Engineer: The target is a cyclin-dependent kinases regulatory subunit from Euteleostomi, the bony vertebrates, a small protein that binds cyclin-dependent kinases. Target sequence: MTLRIAHKQIYYSDKYFEEHYEYRHVMVPRELSKQVPKTHLISEEEWRRLGIQQSLGWVHYMIHEPDLHILLFRRPLPKEQQK
The binder is a 94-residue minibinder. Starting design: PEVRARVFAYENLDGEDMLLVPTSVKDVPDGQKVRVLITDAKTGKPLREAIDATIIEGLIQAVSVPAPKGTRLDIRVTFLDDDGNETETVTVSQ

Folding the sequences together gives this model.
């Protein structure tokens, strides 16, 4: 029998691409979700403090109010990929 | 207008199976009002109450619906005029 404290890990979705942006969503554990504001998009500093680890340029662009533990991110594509 | 939708399965904090549906629209000005209805493509049944949303930078507010992974969806985006009347509906199947 393995004693397991449920690993509350941050989940990073696969990326998907549109004409000008790449997108992903990040899911944070319940305890961290309590720190996600309902009222404004959070800055890079703020989501790094939540423990989210991703490269520069990702912007929290939309609040998903039904499930605040889901953070929607986008980042501009390099010009060569924007076609 | 061209509508594009994606579908991602997840489990909400209550352990329920959910589908996250981000939707984008090409060549539509900011401020365009829409009504989004998501139905099970097999049964035609709405999976949740329709929402009214405003398009900003080609994006519609993402919608979550209760459904198991693999459920086929019809995403119906109905455009609204300034008086709130329905004008055009575009449906995307996922």
Where does it sit?

Analyst: In the model, the binder's first two strands do most of the work. Binder Arg4 and Arg6 form salt bridges with target Glu18, and Phe8 lies against target Tyr16 and His25. Tyr10 reaches target Met27, Asp67 and Ile70, while Leu13, in a loop, covers target Arg30 and His69. Leu20 and Pro22 add contacts from strand 2, and Glu57, Leu59 and Ser64 fill the far side. All of this, structures and binding effects alike, is model prediction, and experiments could disagree.

Engineer: First round: glutamate in place of Leu13, with phenylalanine in place of Leu20. Affinity-enhancing, affinity-reducing or neutral?

Analyst: Affinity-reducing, by a large predicted margin, so the start remains the best design so far. Leu13 had covered target Arg30 and His69, and Leu20 had touched target His25 and His64. The variant gives no reliable placement on the target, so there are no new contacts to compare. Glutamate's charge should, if anything, suit Arg30, so the cause stays open.

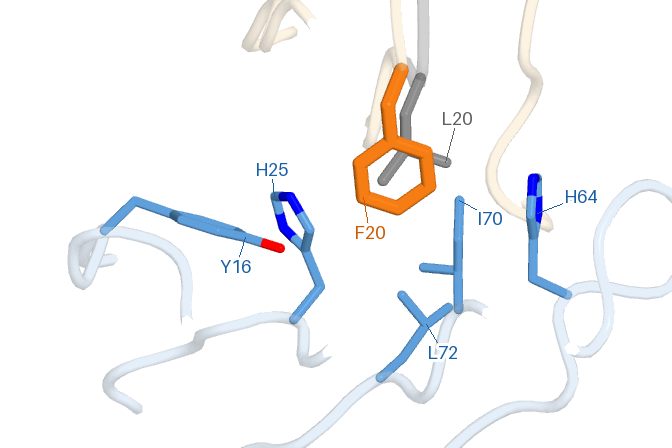
Phenylalanine in place of binder Leu20 (new side chain orange, old gray), near target His25, His64 and Leu72 in blue. The close-ups each come from a single predicted structure, whose polar contacts are dashed; the text counts only contacts that most of the models share.

Engineer: Next, leucine in place of Arg6 and histidine in place of Leu20. How does that variant bind compared with the best design so far?

Analyst: Far more weakly, according to the prediction, and it is not carried forward. Arg6, on strand 1, pairs with target Glu18 and hydrogen-bonds to the backbone of target Phe17. Leucine has no charge to offer Glu18, which probably hurts, though the histidine may share the blame. Again the model finds no dependable pose.

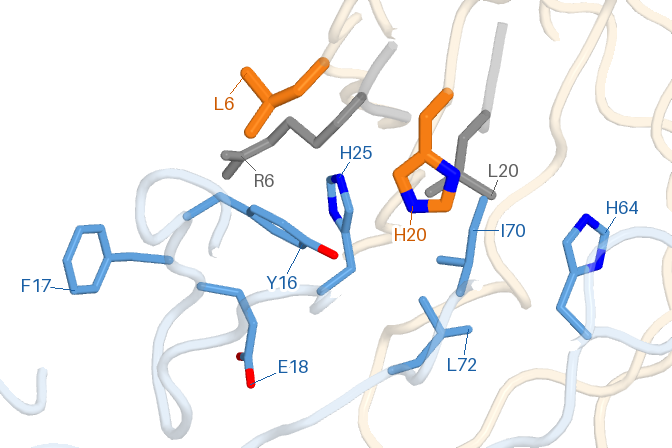
Leucine in place of binder Arg6 and histidine in place of Leu20, near target Tyr16, Glu18, His25 and His64.

Engineer: This round has three replacements: isoleucine for Phe8, arginine for Lys26 and valine for Ile60. Tighter or looser?

Analyst: Looser, and by a wide predicted margin; the start stays in place. Ile8 still touches target His25 but loses Tyr16, perhaps because it lacks phenylalanine's broad ring. Contacts from Tyr10, Leu20 and Pro22 also shift or vanish. Positions 26 and 60 only graze the target before the change, and little is seen of them after it.

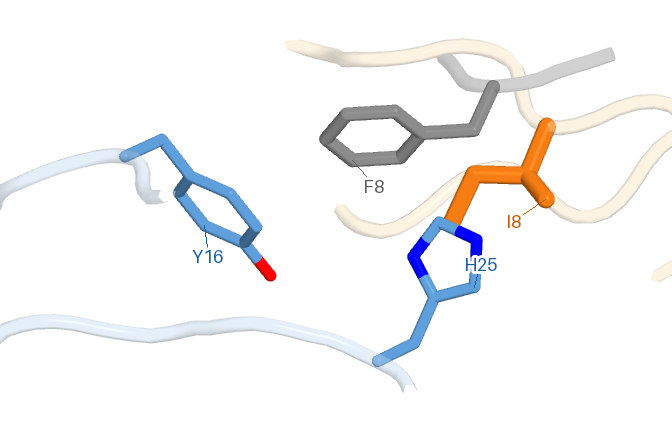
Isoleucine in place of binder Phe8, near target Tyr16 and His25.

Engineer: I'm planning to introduce phenylalanine in place of Pro22 and threonine in place of Ser93. What happens to binding?

Analyst: Binding is predicted to increase, and this becomes the best design so far. Pro22, on strand 2, touched only target Tyr16; Phe22 meets Tyr16, Glu18 and Tyr23. A larger aromatic side chain plausibly suits this tyrosine-rich patch. Residue 93 has no steady contact with the target in either version, but the two changes were not separated.

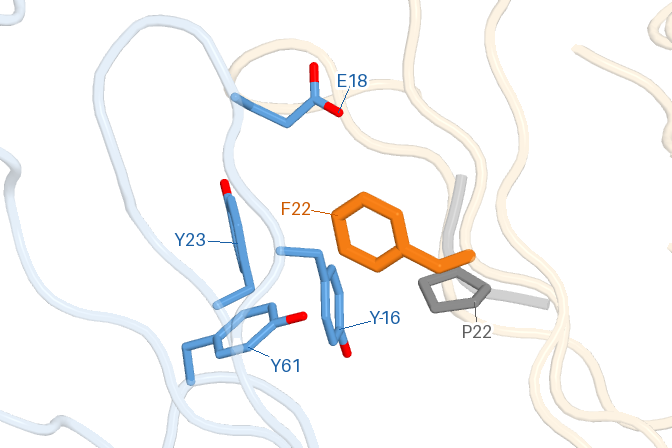
Phenylalanine in place of binder Pro22, near target Tyr16, Glu18 and Tyr23.

Engineer: Now tyrosine in place of Asn12 and alanine in place of Leu13. How would you categorise the pair?

Analyst: Strongly affinity-reducing, as modelled, so the design with Phe22 stands. Asn12 had only light contact with target Asp67 and His69, whereas Leu13 covered Arg30 and His69. Alanine is probably too short to replace that cover. With no trustworthy pose, the tyrosine's part can't be judged.

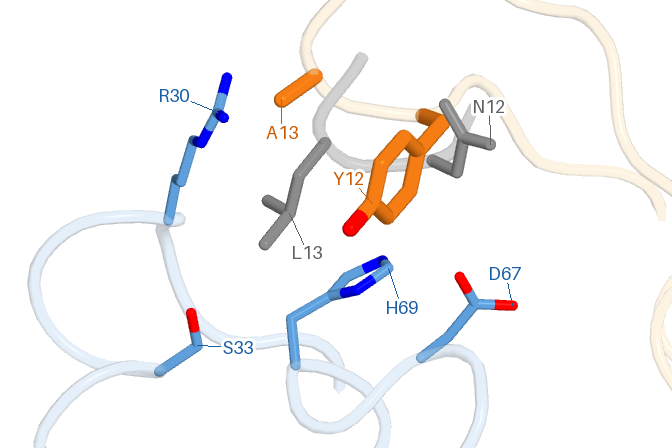
Alanine in place of binder Leu13 and tyrosine in place of Asn12, near target Arg30, Asp67 and His69.

Engineer: Glutamine in place of Phe8, together with proline in place of Gln61: how does it bind compared with the best design so far?

Analyst: Much more weakly, the model predicts, and it is dropped. Phe8 rests on target Tyr16 and His25, and glutamine swaps its aromatic ring for a polar chain, a likely loss. Gln61 made only slight contact with target Met62. The complex is not placed with confidence, so the two effects can't be told apart.

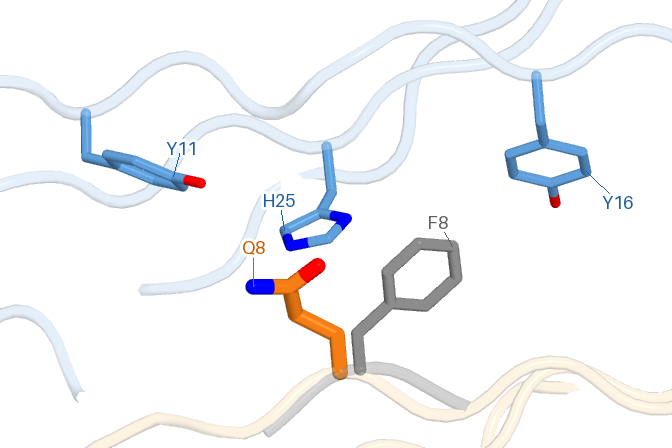
Glutamine in place of binder Phe8, near target Tyr16 and His25.

Engineer: Three replacements this time: asparagine for Arg6, glutamine for Tyr10 and arginine for Glu57. Tighter or looser?

Analyst: Looser, with a large predicted drop; nothing is carried forward. Arg6 loses its charge, Tyr10 loses the ring that covered target Met27, Asp67 and Ile70, and Glu57 had a salt bridge with target Arg74. Arginine there sets like charge against like, which probably adds to the damage. No usable pose shows which change matters most.

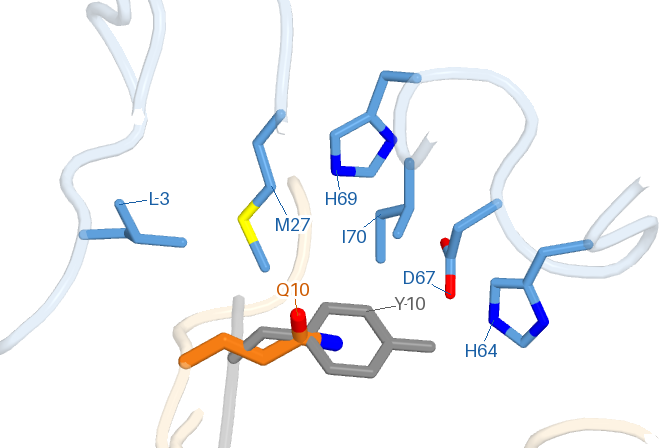
Glutamine in place of binder Tyr10, near target Met27, Asp67 and Ile70.

Engineer: I'm planning glutamine in place of Asp14, leucine in place of Phe22 and valine in place of Ile60. What happens to binding?

Analyst: Binding stays about put in the prediction, and the best design so far keeps Phe22. Leu22 touches target Tyr16 but no longer Glu18 or Tyr23. Leucine is still greasy, which may be why the smaller side chain is tolerated. Positions 14 and 60 have at most faint contact.

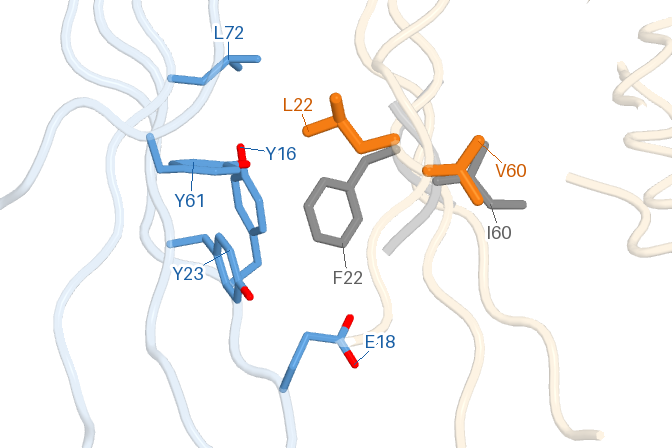
Leucine in place of binder Phe22 and valine in place of Ile60, near target Tyr16, Glu18 and Tyr23.

Engineer: Asparagine in place of Leu20 and isoleucine in place of Ser64. Enhancing, reducing or neutral?

Analyst: Affinity-reducing, and heavily so by prediction; the variant is set aside. Leu20 sits against target His25 and His64, and Ser64 hydrogen-bonds to the same His64. Asparagine gives up greasy surface and isoleucine cannot make that hydrogen bond, so either could plausibly hurt. The predicted pose is too uncertain to say more.

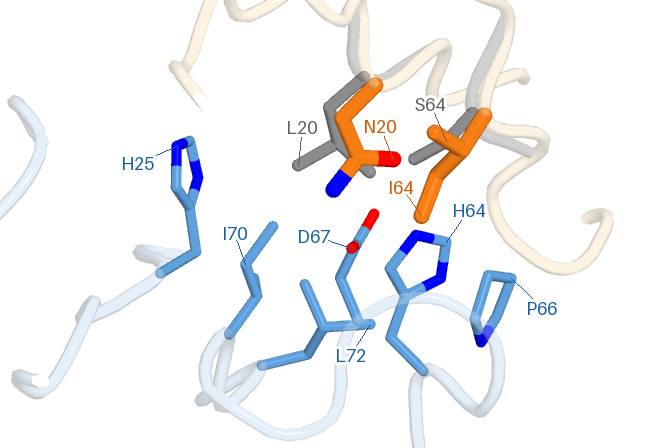
Asparagine in place of binder Leu20 and isoleucine in place of Ser64, laid onto the earlier design's pose, near target His25 and His64.

Engineer: Next, alanine in place of Ser24, lysine in place of Ile51 and arginine in place of Ile56. How does this one bind?

Analyst: More tightly than the best design so far, by prediction, and it takes that place. Ser24, on strand 2, had a hydrogen bond to target Glu18; Ala24 keeps only the packing. Arg4 now also packs against Glu18, and Leu59 and Gln61 against target Met62. Residues 51 and 56 have no steady target contact, so the source of the gain is unclear.

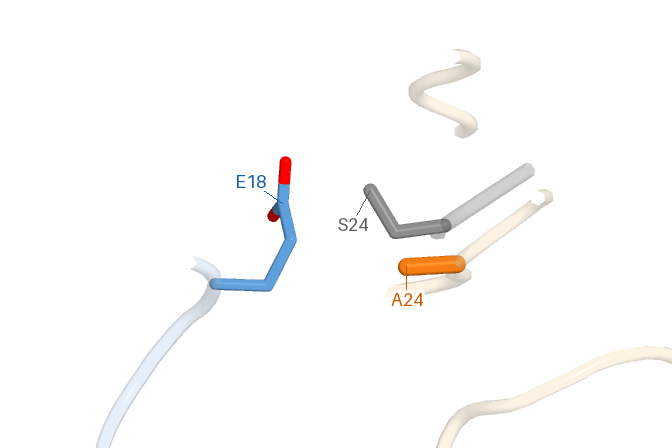
Alanine in place of binder Ser24, near target Glu18.

Engineer: Isoleucine in place of Val21 and leucine in place of Thr87: tighter or looser?

Analyst: Neither; predicted affinity matches the best design so far, which is unchanged. Neither position touches the target steadily before or after, which fits the flat result.

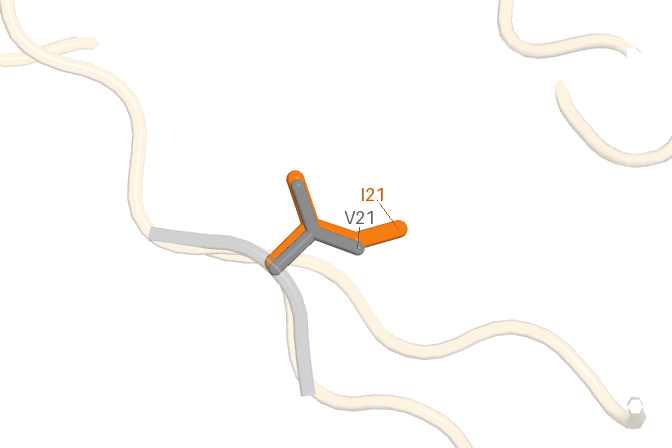
Isoleucine in place of binder Val21, with no target residue close enough to be drawn.

Engineer: I'm planning lysine in place of Phe22 and proline in place of Gln61. What happens to binding?

Analyst: Binding is predicted to fall sharply, and Phe22 and Gln61 stay. Lys22 touches target Tyr16 and His25, with a hydrogen bond to His25, but loses Glu18 and Tyr23. Pro61 gives up a side-chain hydrogen bond to the backbone of target Ile63, which proline cannot make. That loss may matter, as may the lost aromatic ring at 22.

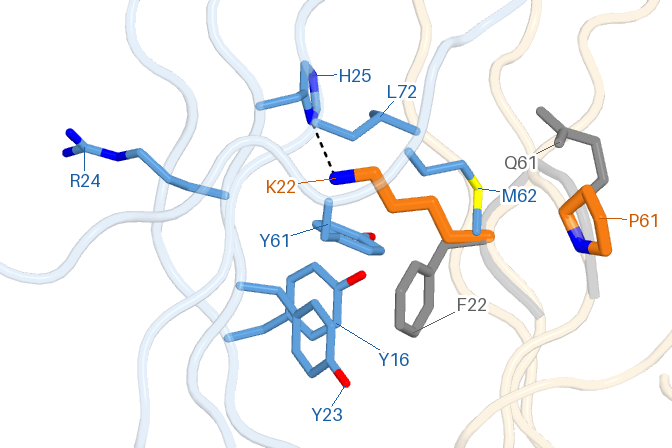
Lysine in place of binder Phe22 and proline in place of Gln61, near target Tyr16, Tyr23, His25 and Met62.

Engineer: Now lysine in place of Arg6 and histidine in place of Phe8. How would you categorise them?

Analyst: Strongly affinity-reducing, again by prediction, and not kept. His8 still reaches target Tyr16 and His25, but Lys6 holds no steady contact, losing Tyr16, Phe17 and Glu18. The positive charge is still there, so charge alone seems not to be enough at position 6.

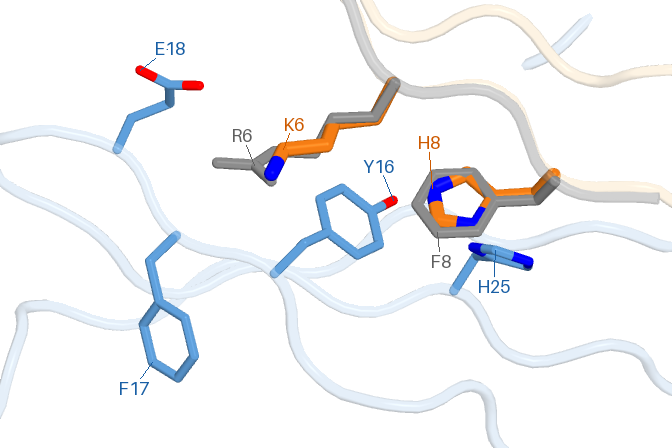
Histidine in place of binder Phe8 and lysine in place of Arg6, near target Tyr16, Phe17, Glu18 and His25.

Engineer: Tyrosine in place of Arg6, histidine in place of Leu20 and histidine in place of Ala24. How does that compare?

Analyst: It is predicted to bind far more weakly than the best design so far, which holds. Tyr6 keeps target Tyr16 and the hydrogen bond to the Phe17 backbone, but not the salt bridge with Glu18. His20 trades target His25 for a hydrogen bond to His64. The missing charge pair is a likely factor, though three changes came together.

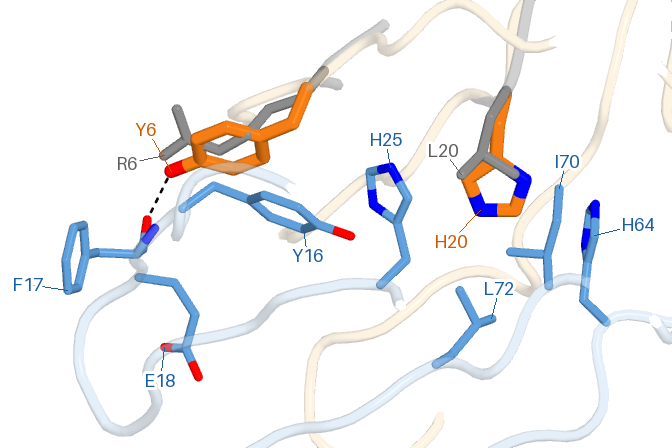
Histidine in place of binder Leu20 and tyrosine in place of Arg6, near target Tyr16, Glu18, His25 and His64.

Engineer: Serine in place of Ala53, and leucine in place of Thr87 again. Tighter or looser?

Analyst: Tighter, in the model's estimate, and this is the new best design so far. Neither residue touches the target. Elsewhere, Glu57 gains a hydrogen bond to target Tyr21, while Asp27 comes near target Glu19, like charge beside like, with a backbone hydrogen bond. Some packing is lost too, so the contacts don't clearly explain the gain.

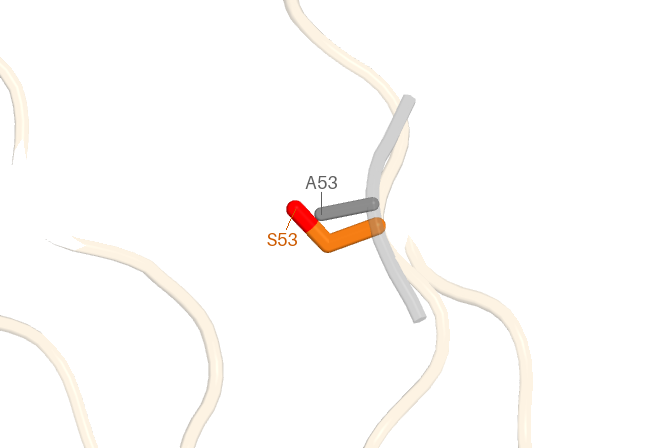
Serine in place of binder Ala53, the old binder laid onto the new pose, with no target residue close enough to be drawn.

Engineer: I'm planning lysine in place of Arg6 and phenylalanine in place of Leu20. What happens to binding?

Analyst: Binding is predicted to decrease, plainly, so both originals stay. Phe20 touches target His25, His64 and Leu72, more than Leu20 did. Lys6, however, keeps only Tyr16, without the salt bridge to Glu18 or the bond to the Phe17 backbone. Those losses probably outweigh the added packing.

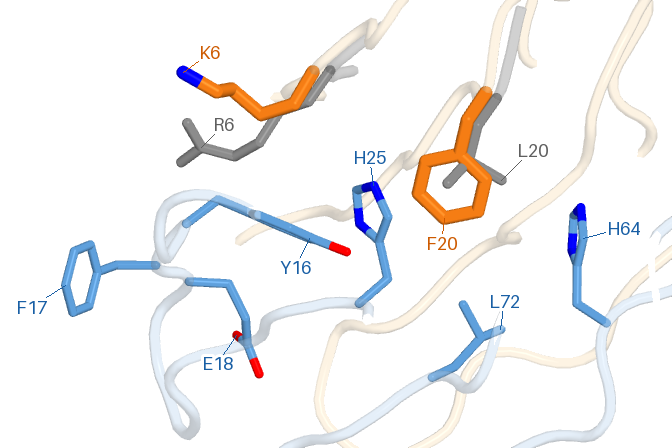
Phenylalanine in place of binder Leu20 and lysine in place of Arg6, near target Tyr16, Glu18, His25, His64 and Leu72.

Engineer: Phenylalanine in place of Leu13, arginine in place of Met18 and phenylalanine in place of Glu57. Which category?

Analyst: Affinity-reducing, a plain predicted loss, and the best design so far is unchanged. Phe13 keeps its backbone hydrogen bond to target Arg30 and adds Pro29 and Ser33. Phe57 still packs on target Arg74 but drops the salt bridge and the hydrogen bond to Tyr21. An uncharged ring is probably a poor trade there.

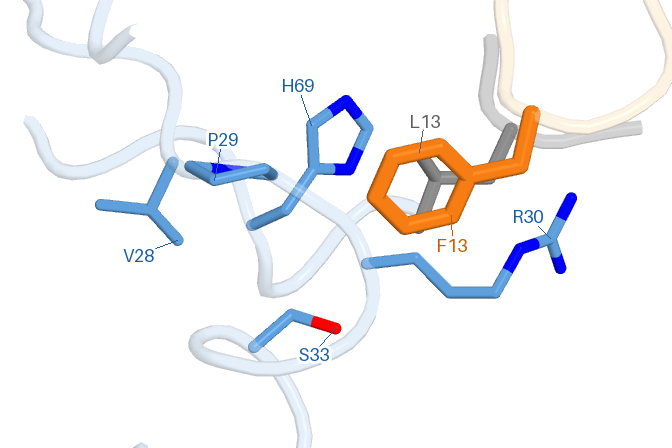
Phenylalanine in place of binder Leu13, near target Pro29, Arg30, Ser33 and His69.

Engineer: So which design comes out on top?

Analyst: The one carrying Phe22, Ala24, Lys51, Ser53, Arg56, Leu87 and Thr93, predicted to bind far better than the start. Final design: PEVRARVFAYENLDGEDMLLVFTAVKDVPDGQKVRVLITDAKTGKPLREAKDSTIREGLIQAVSVPAPKGTRLDIRVTFLDDDGNELETVTVTQ

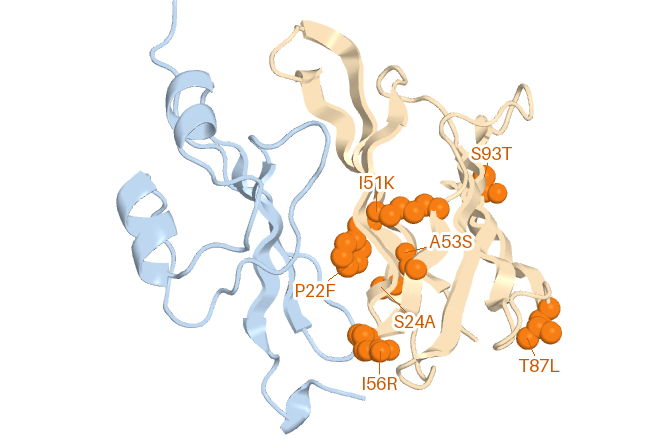
The whole final complex, target pale blue and binder pale orange, with the side chains that differ from the start as orange spheres.

Engineer: What does this target want from a binder?

Analyst: The predictions favor arginine at position 6, facing Glu18 and the Phe17 backbone; leucine, asparagine, lysine and tyrosine all accompany losses. They favor aromatic residues at 8 and 10, over Tyr16 and His25 and over Met27, Asp67 and Ile70. Leucine looks best at 13 and 20, where every alternative tried sits in a weaker variant, even those that add contacts. Position 22 wants a greasy side chain: phenylalanine, with leucine about equal, rather than lysine. Position 57 favors a negative charge for Arg74.

What to avoid is losing the charge pairs with Glu18 and Arg74, trading greasy or aromatic contacts for polar ones, and putting proline at 61. Most of these changes came in company, so each lesson is a lean, not a proof. Some of the gain also came with changes away from the interface, which the contacts don't explain.